Sequence variants of a minibinder against a Planctomycetia WGR domain-containing protein

Target sequence: MDDRLVVVFEAHHPDRDHHRWYEMAVGRDLFDHWMMTIRYGRIGQPGQQRRYTAVDPDALRAIIRAHLLRRLSAPRRIGCAYRLASCMCATELDLSWLPEDVIERFERSPLSGPER

Starting binder: MKKIELNVKFEGPSKDVLESLRLAQKIFNEVKDELEKAGETMSIEFVFKDDNAFIYLENEKGEKKLVEKIPLKKR

Predicted structure:
């Protein structure tokens, strides 16, 4: 599988030593459809994986947006915020897969202590 | 011709993420063809830390070499 974009988000609860990870990979499947694979879990435990496909890249972008918005709710649900930890590509960094308005909200996400 | 892998890492809060990704994209696009032609580089890695971008090149032996430090903040 030739991934076009891989991003990893991490959330670490400072008081509970919980470290969660969330990986999103965008690429093509064997039928040349657009595919998003998410992998996620806690460090030291088995993770989960889900796959979503679309012929239309904008339909996949809508799915990507919904999943990233769910990560923004993490402080209220799990007591710590996700942050973008890394990004990887093999040929071209195509930022069109990342909804800019949602990524800006991660930038404004409270990493300051009061919302742990 | 070898294709160069781009890796971007953020050490610290998710501050200025889009601006940092755009800088990495710009620099990667400017240099990748020349580095691929030379054939000695397997990856370029950007590490965004403490308001700096650190740029490393990795060779076939897995050795990483810091080649540039770019301050990101303006006054």
């Amino acid at each position: 599988m030739d991934d076009r974009l891989v991003v990893v988000f991490e959330a670490h609860h400072p008081d509970r030593d919980h470290h969660r990870w969330y990986e999103m990979a965008v690429g093509r499947d064997l039928f040349d459809h657009w595919m998003m694979t998410i992998r996620y879990g806690r460090i030291g435990q088995p993770g989960q994986q889900r796959r979503y496909t679309a012929v239309d890249p904008d339909a996949l972008r809508a799915i990507i947006r919904a999943h990233l918005l769910r990560r923004l709710s993490a402080p209220r649900r799990i007591g710590c915020a996700y942050r973008l930890a890394s990004c990887m590509c093999a040929t071209e960094l195509d930022l069109s897969w990342l909804p800019e308005d949602v990524i800006e909200r991660f930038e404004r996400s409270p990493l300051s202590g009061p919302e742990r | 011709m070898k294709k160069i892998e781009l890796n971007v890492k953020f050490e610290g809060p998710s501050k200025d993420v889009l601006e940092s990704l755009r800088l990495a994209q710009k620099i990667f696009n400017e240099v990748k063809d020349e580095l691929e032609k030379a054939g000695e580089t397997m990856s370029i890695e950007f590490v965004f830390k403490d308001d700096n971008a650190f740029i490393y090149l990795e060779n076939e032996k897995g050795e990483k070499k810091l080649v540039e430090k770019i301050p990101l903040k303006k006054r």

All structures and effects on binding described here come from computational prediction, not from laboratory measurement.

Variant 1. The starting binder receives S14→N and L21→Y. Loop residue S14 grazes target E107, while L21, in the first helix, rests against target C87 and L95. The pair is predicted to diminish binding. N14 meets target R83 and hydrogen-bonds to the L84 backbone, and Y21 adds target L84 and L93. However, binder F10, Q25 and K32 lose contacts with target A85, L95 and T91, respectively, suggesting that accommodating the new side chains unsettles the wider interface.

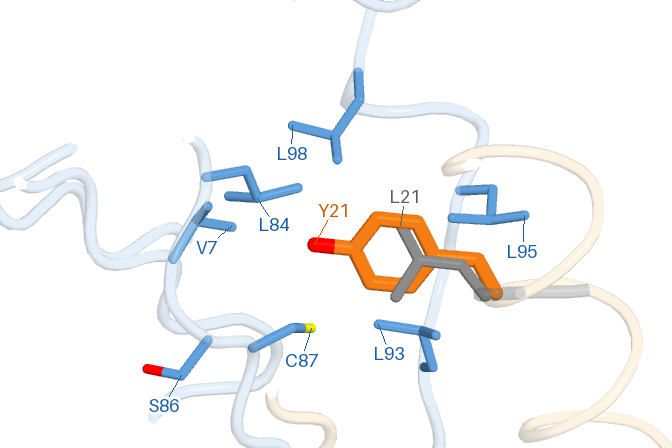
Binder edit L21→Y, with the old side chain in gray, the new one in orange and target residues, including L84, C87, L93 and L95, in blue. In every panel, a dashed line is a polar contact in that particular model; the discussion ignores those that don't recur across predictions.

Variant 2. L6→M, L21→Y and Q25→S are applied to the starting binder. L6, in the first strand, pairs with the backbone of target C89 and contacts C89 and L93. In the helix, L21 touches target C87 and L95, and Q25 lies against target L93 and L95, hydrogen-bonding to the L93 backbone. Computed binding goes down sharply. The model cannot place the binder reliably, so no contacts are available to explain the loss.

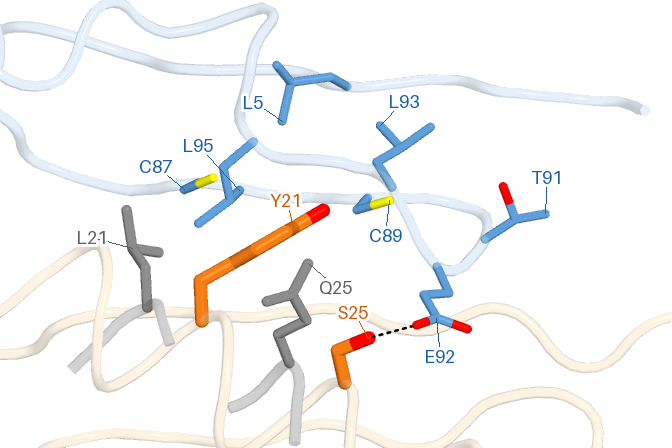
Binder edits L21→Y and Q25→S, with target residues including C87, L93 and L95.

Variant 3. The edits are L6→H, L18→V and K32→Q. L6 sits against target C89 and L93; helix residue L18 contacts target E100, I103 and E104; and K32, further along the helix, hydrogen-bonds to the backbone of target T91. Predicted binding is greatly reduced. H6 retains the strand pairing but leaves target L93, V18 loses target E104 and a backbone hydrogen bond to E107, and Q32 has no stable partner. Polar histidine may suit its hydrophobic surroundings poorly, although its effect is not isolated.

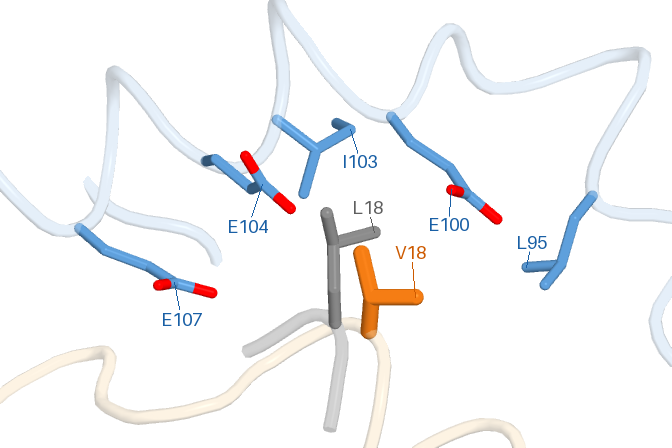
Binder edit L18→V beside target L95, E100, I103, E104 and E107.

Variant 4. E5→D shortens a strand residue that leans on target M88, and S14→G removes a loop side chain near target E107. Computed binding goes down. D5 only skims target C89 and A90, while G14 stays marginal. Binder L6 loses its packing against target C89, and binder F10 and K32 lose hydrogen bonds to target R83 and T91. Shorter reach or a looser loop could be responsible.

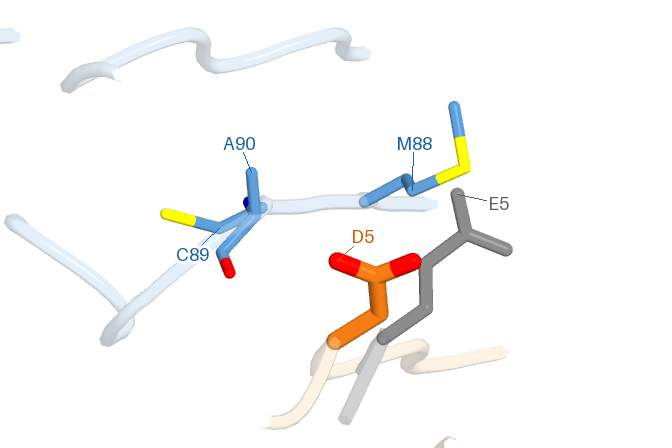
Binder edit E5→D with target M88, C89 and A90.

Variant 5. This variant combines I4→M, V8→Y and G12→E. Loop residues I4 and G12 brush target A90 and R83, respectively, whereas strand residue V8 both packs against target C87 and pairs with its backbone. The combination is predicted to diminish binding severely. The binder adopts a different pose in which none of the new residues holds a steady contact. One possibility is that tyrosine is too bulky beside the paired strands.

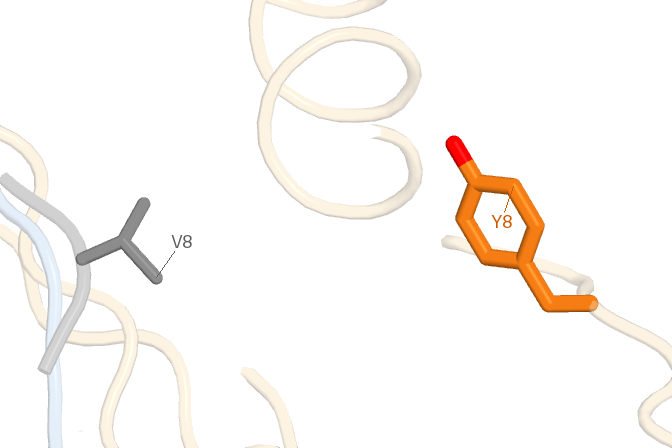
Binder edit V8→Y, with the old binder overlaid on the new pose and no target residue near enough to draw.

Variant 6. The edits are K3→R, V17→L and E36→I. Loop residue K3 grazes target A90. In the helix, V17 contacts target L84, I103 and E107, while E36 has no steady partner. Predicted binding is improved, and this variant becomes the current lead. R3 settles against target A90, and L17 adds target F106 while retaining the earlier contacts, including a backbone hydrogen bond to E107. I36 remains off the interface. The longer leucine plausibly fills the hydrophobic patch better, though any of the edits may contribute.

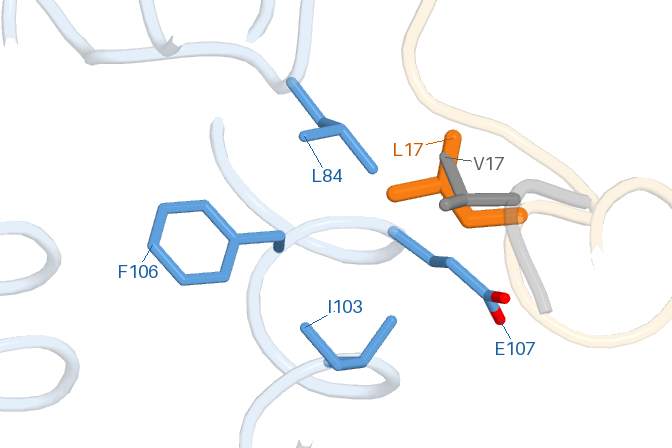
Binder edit V17→L among target L84, I103, F106 and E107.

Variant 7. The current lead receives P13→I, at a loop position touching target L111, and L21→I, at the helix position against target C87 and L95. Computed binding goes down. I13 contacts target P114 instead, and I21 keeps L95 but loses C87. Isoleucine branches closer to the backbone than leucine and may fit this site less well; removing proline may also loosen the loop.

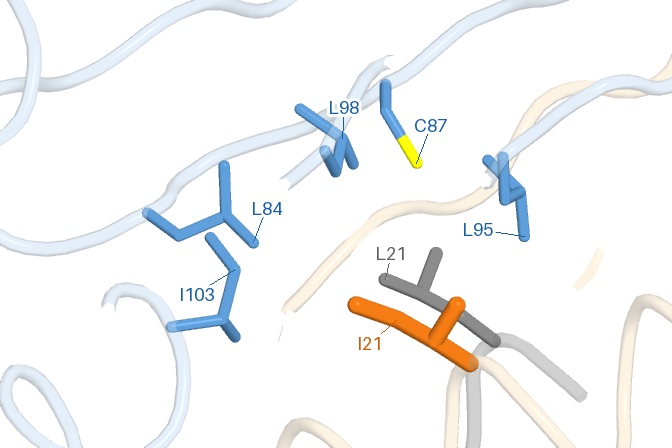
Binder edit L21→I with target L84, C87, L95, L98 and I103.

Variant 8. F10→V and L18→F are made together. Strand residue F10 covers target L84 and A85, with backbone hydrogen bonds to R83 and A85, and L18 lies along target E100, I103 and E104. Predicted binding is reduced. V10 keeps its L84 contact and A85 pairing, while the R83 bond passes to binder G12. F18 gains target L95 and L98 but loses E104 and E107, and binder L21 leaves target C87. Redistributing bulk in this way appears to disturb the fit.

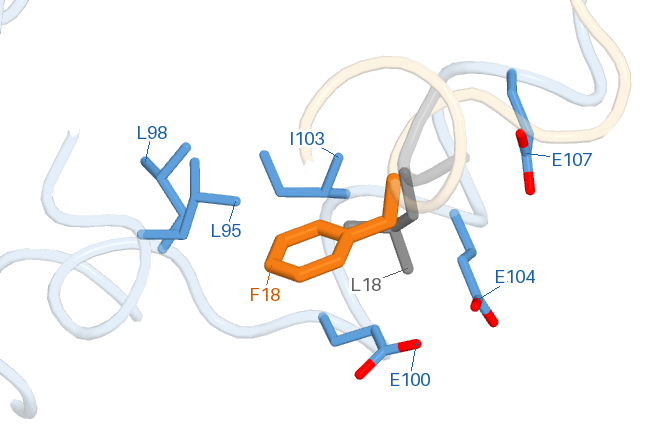
Binder edit L18→F, with target residues including L95, L98, E100 and I103.

Variant 9. The edits are E5→S, R22→E and F28→I. In the current lead, E5 only skirts target M88, C89 and A90. On the helix, R22 forms a salt bridge with target E100, and F28 rests on target T91. Computed binding goes down steeply. E22 now places a negative charge beside E100, S5 and I28 make only glancing contacts, and binder L21 loses target C87. Charge repulsion is a likely contributor, and a new salt bridge between binder K32 and target E92 evidently does not offset the losses.

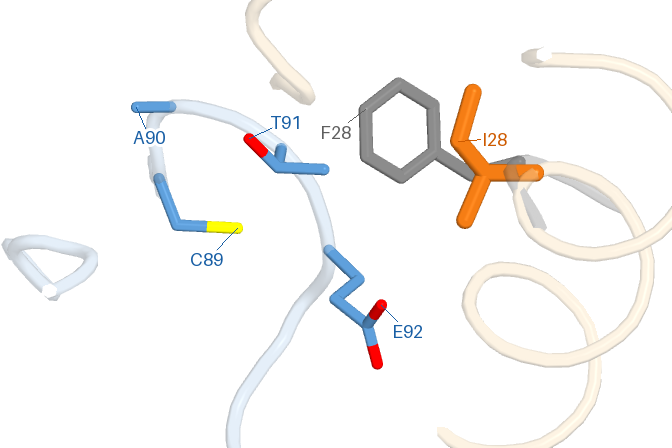
Binder edit F28→I near target C89, A90, T91 and E92.

Variant 10. L21→F replaces the leucine against target C87 and L95, and Q25→K replaces the glutamine that contacts target L93 and L95. The edits are predicted to diminish binding. F21 additionally reaches target L84 and L93, but K25 loses both the L95 contact and the hydrogen bond to the L93 backbone. As in variant 1, a ring at binder position 21 touches more of the target without a net benefit; crowding or the missing glutamine bond could account for this.

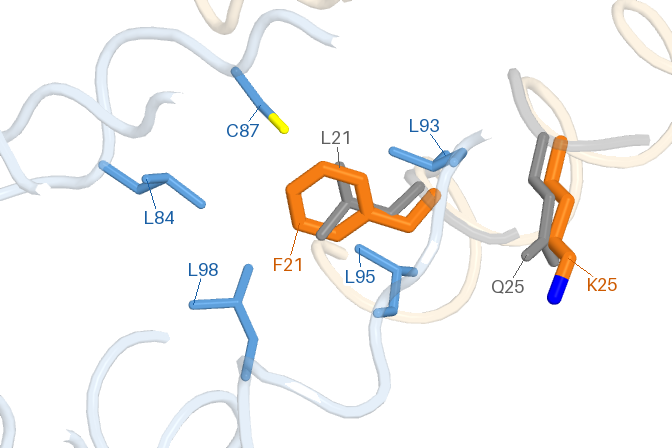
Binder edits L21→F and Q25→K with target L84, C87, L93, L95 and L98.

Variant 11. I4→V alters a loop residue lightly touching target C89 and A90, and Q25→Y alters the helix residue bonded to the backbone of target L93. Predicted binding is strongly reduced. V4 gains a backbone hydrogen bond to target T91, while Y25 lies against target D94 and L95 without the L93 bond. Binder L6 also loses target L93, and binder K32 its bond to T91. Tyrosine probably cannot reproduce the hydrogen-bonding geometry of the slimmer, flexible glutamine.

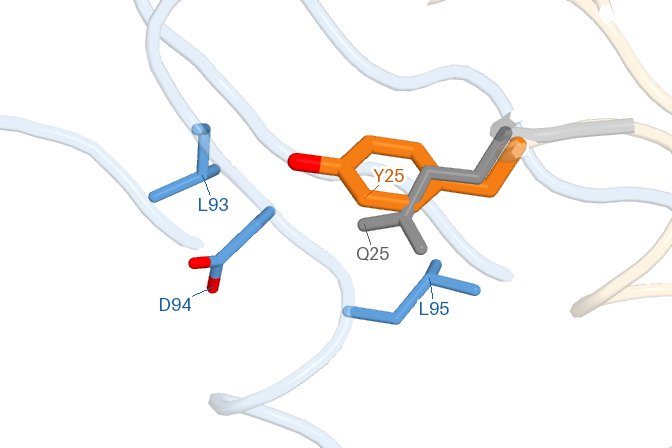
Binder edit Q25→Y beside target L93, D94 and L95.

Variant 12. R3→M changes the loop residue resting on target A90, and N7→Y changes a strand residue that grazes target C87 and M88. Predicted binding is essentially unchanged, and the edits are not carried forward. M3 only brushes target A90 and T91, whereas Y7 lies against M88. A small loss and a small gain may cancel, or neither contact may matter much.

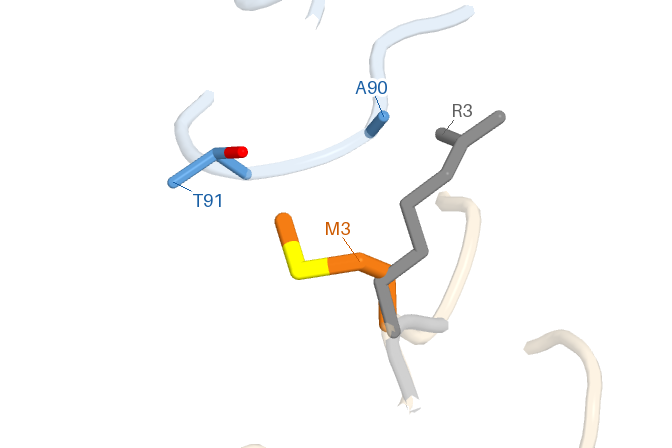
Binder edit R3→M with target A90 and T91.

Variant 13. G12→K and D16→Q affect loop positions in faint contact with target R83 and E107, respectively. The pair is predicted to boost binding, making this variant the current lead. Both new residues remain peripheral, although binder P13 now packs against target R83. Removing a negative charge near E107 or reshaping the loop might help, but the contacts alone offer little explanation.

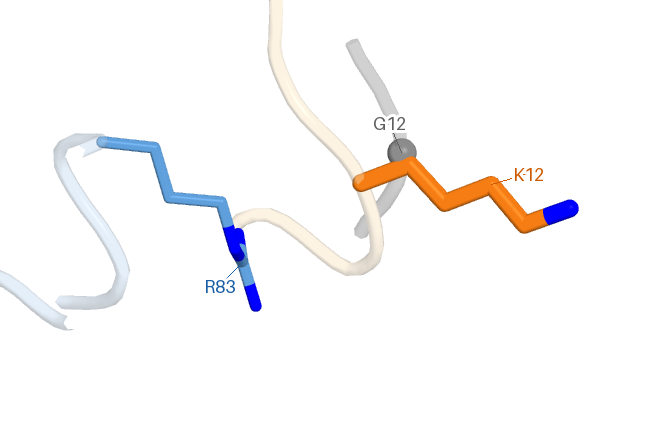
Binder edit G12→K next to target R83.

Variant 14. The current lead receives V8→W, L18→R and F28→Y. V8 pairs with target C87, L18 contacts target E100, I103 and E104, and F28 touches target T91. Computed binding goes down markedly. No dependable bound arrangement emerges, leaving the cause uncertain, although a large ring at binder position 8 is a feature shared with variant 5.

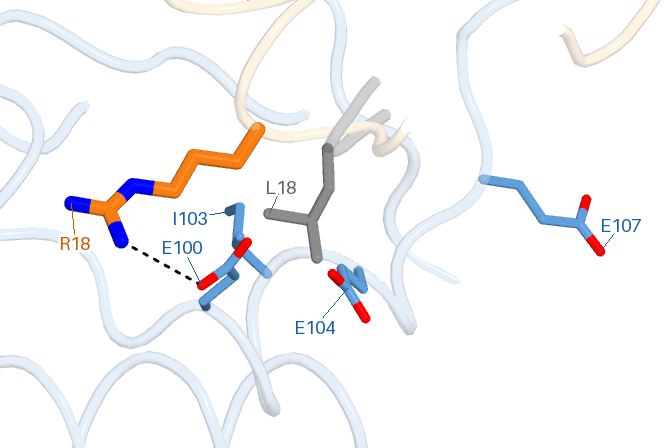
Binder edit L18→R with target E100, I103, E104 and E107.

Variant 15. I4→P changes the loop residue skimming target A90, and L18→V shortens the side chain against target E100, I103 and E104. Computed binding stays about level, so the current lead is retained. P4 makes a backbone hydrogen bond to target T91, and V18 preserves the leucine's contacts, with mixed gains and losses elsewhere. Valine thus seems tolerable here, which points toward L6→H or K32→Q as the larger problem in variant 3.

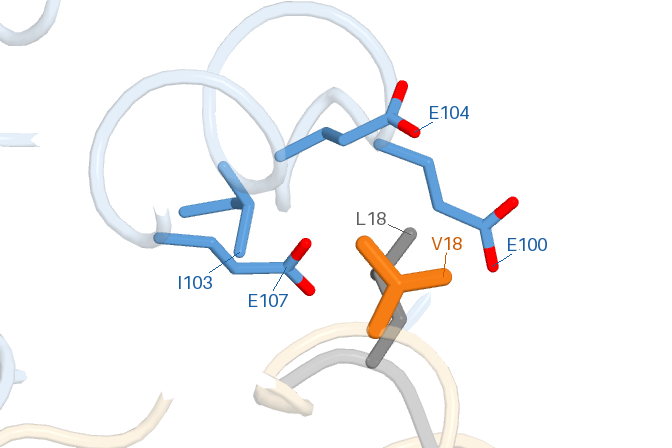
Binder edit L18→V alongside target E100, I103, E104 and E107.

Variant 16. E5→R and V8→Y both fall in the first strand, where E5 grazes target C89 and A90 and V8 pairs with target C87. Predicted binding is greatly reduced. R5 contacts target M88, and Y8 keeps the pairing while reaching target L93. However, binder L17 loses target F106, and binder K32 loses its bond to target T91. The ring may displace the binder helix, consistent with the large predicted losses in variants 5 and 14.

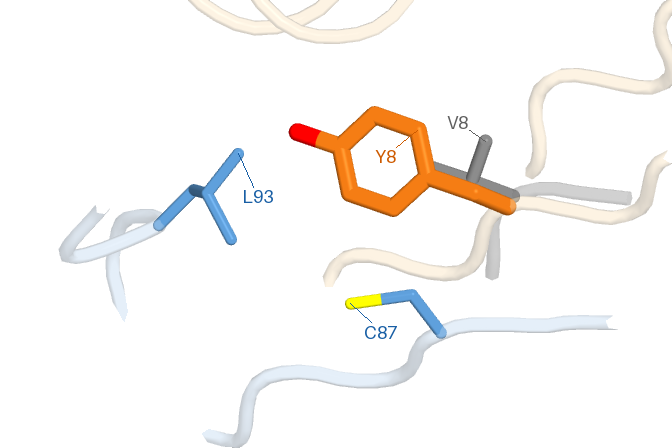
Binder edit V8→Y with target C87 and L93.

The best design overall is variant 13, which carries K3→R, G12→K, D16→Q, V17→L and E36→I. Its predicted binding is improved over the start, and its interface is modelled with confidence, including a salt bridge between binder R3 and target D2.

Final binder: MKRIELNVKFEKPSKQLLESLRLAQKIFNEVKDELIKAGETMSIEFVFKDDNAFIYLENEKGEKKLVEKIPLKKR

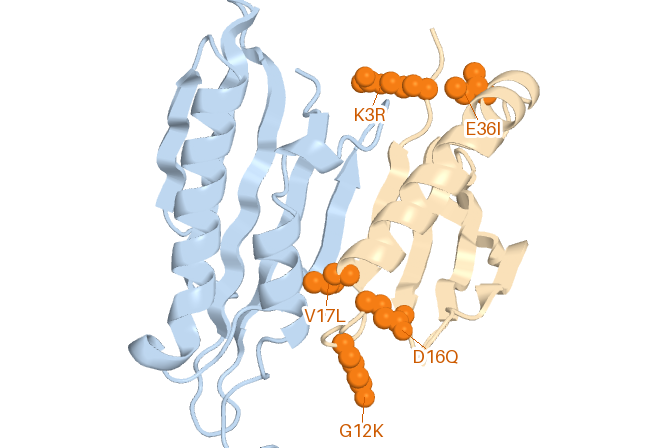
The final complex, with the target in pale blue, the binder in pale orange and side chains that differ from the start as orange spheres.

The predictions favor a binder strand whose L6, V8 and F10 pair with target C89, C87 and A85, using hydrophobic side chains and a compact one at position 8. On the binder helix, they favor leucine at 17 against target L84, I103 and F106, leucine or valine at 18, and leucine at 21 against target C87 and L95. Around this core, binder R22 complements target E100, binder Q25 hydrogen-bonds to the target L93 backbone, and binder F28 and K32 engage target T91. In the binder loop, K12 and Q16 are favored together, with P13 retained.

Because edits always come in groups, these individual preferences are inferences. They argue against aromatic rings at binder positions 8 and 21, a negative charge at 22, and replacement of L6 or Q25, even when a new side chain reaches additional target residues.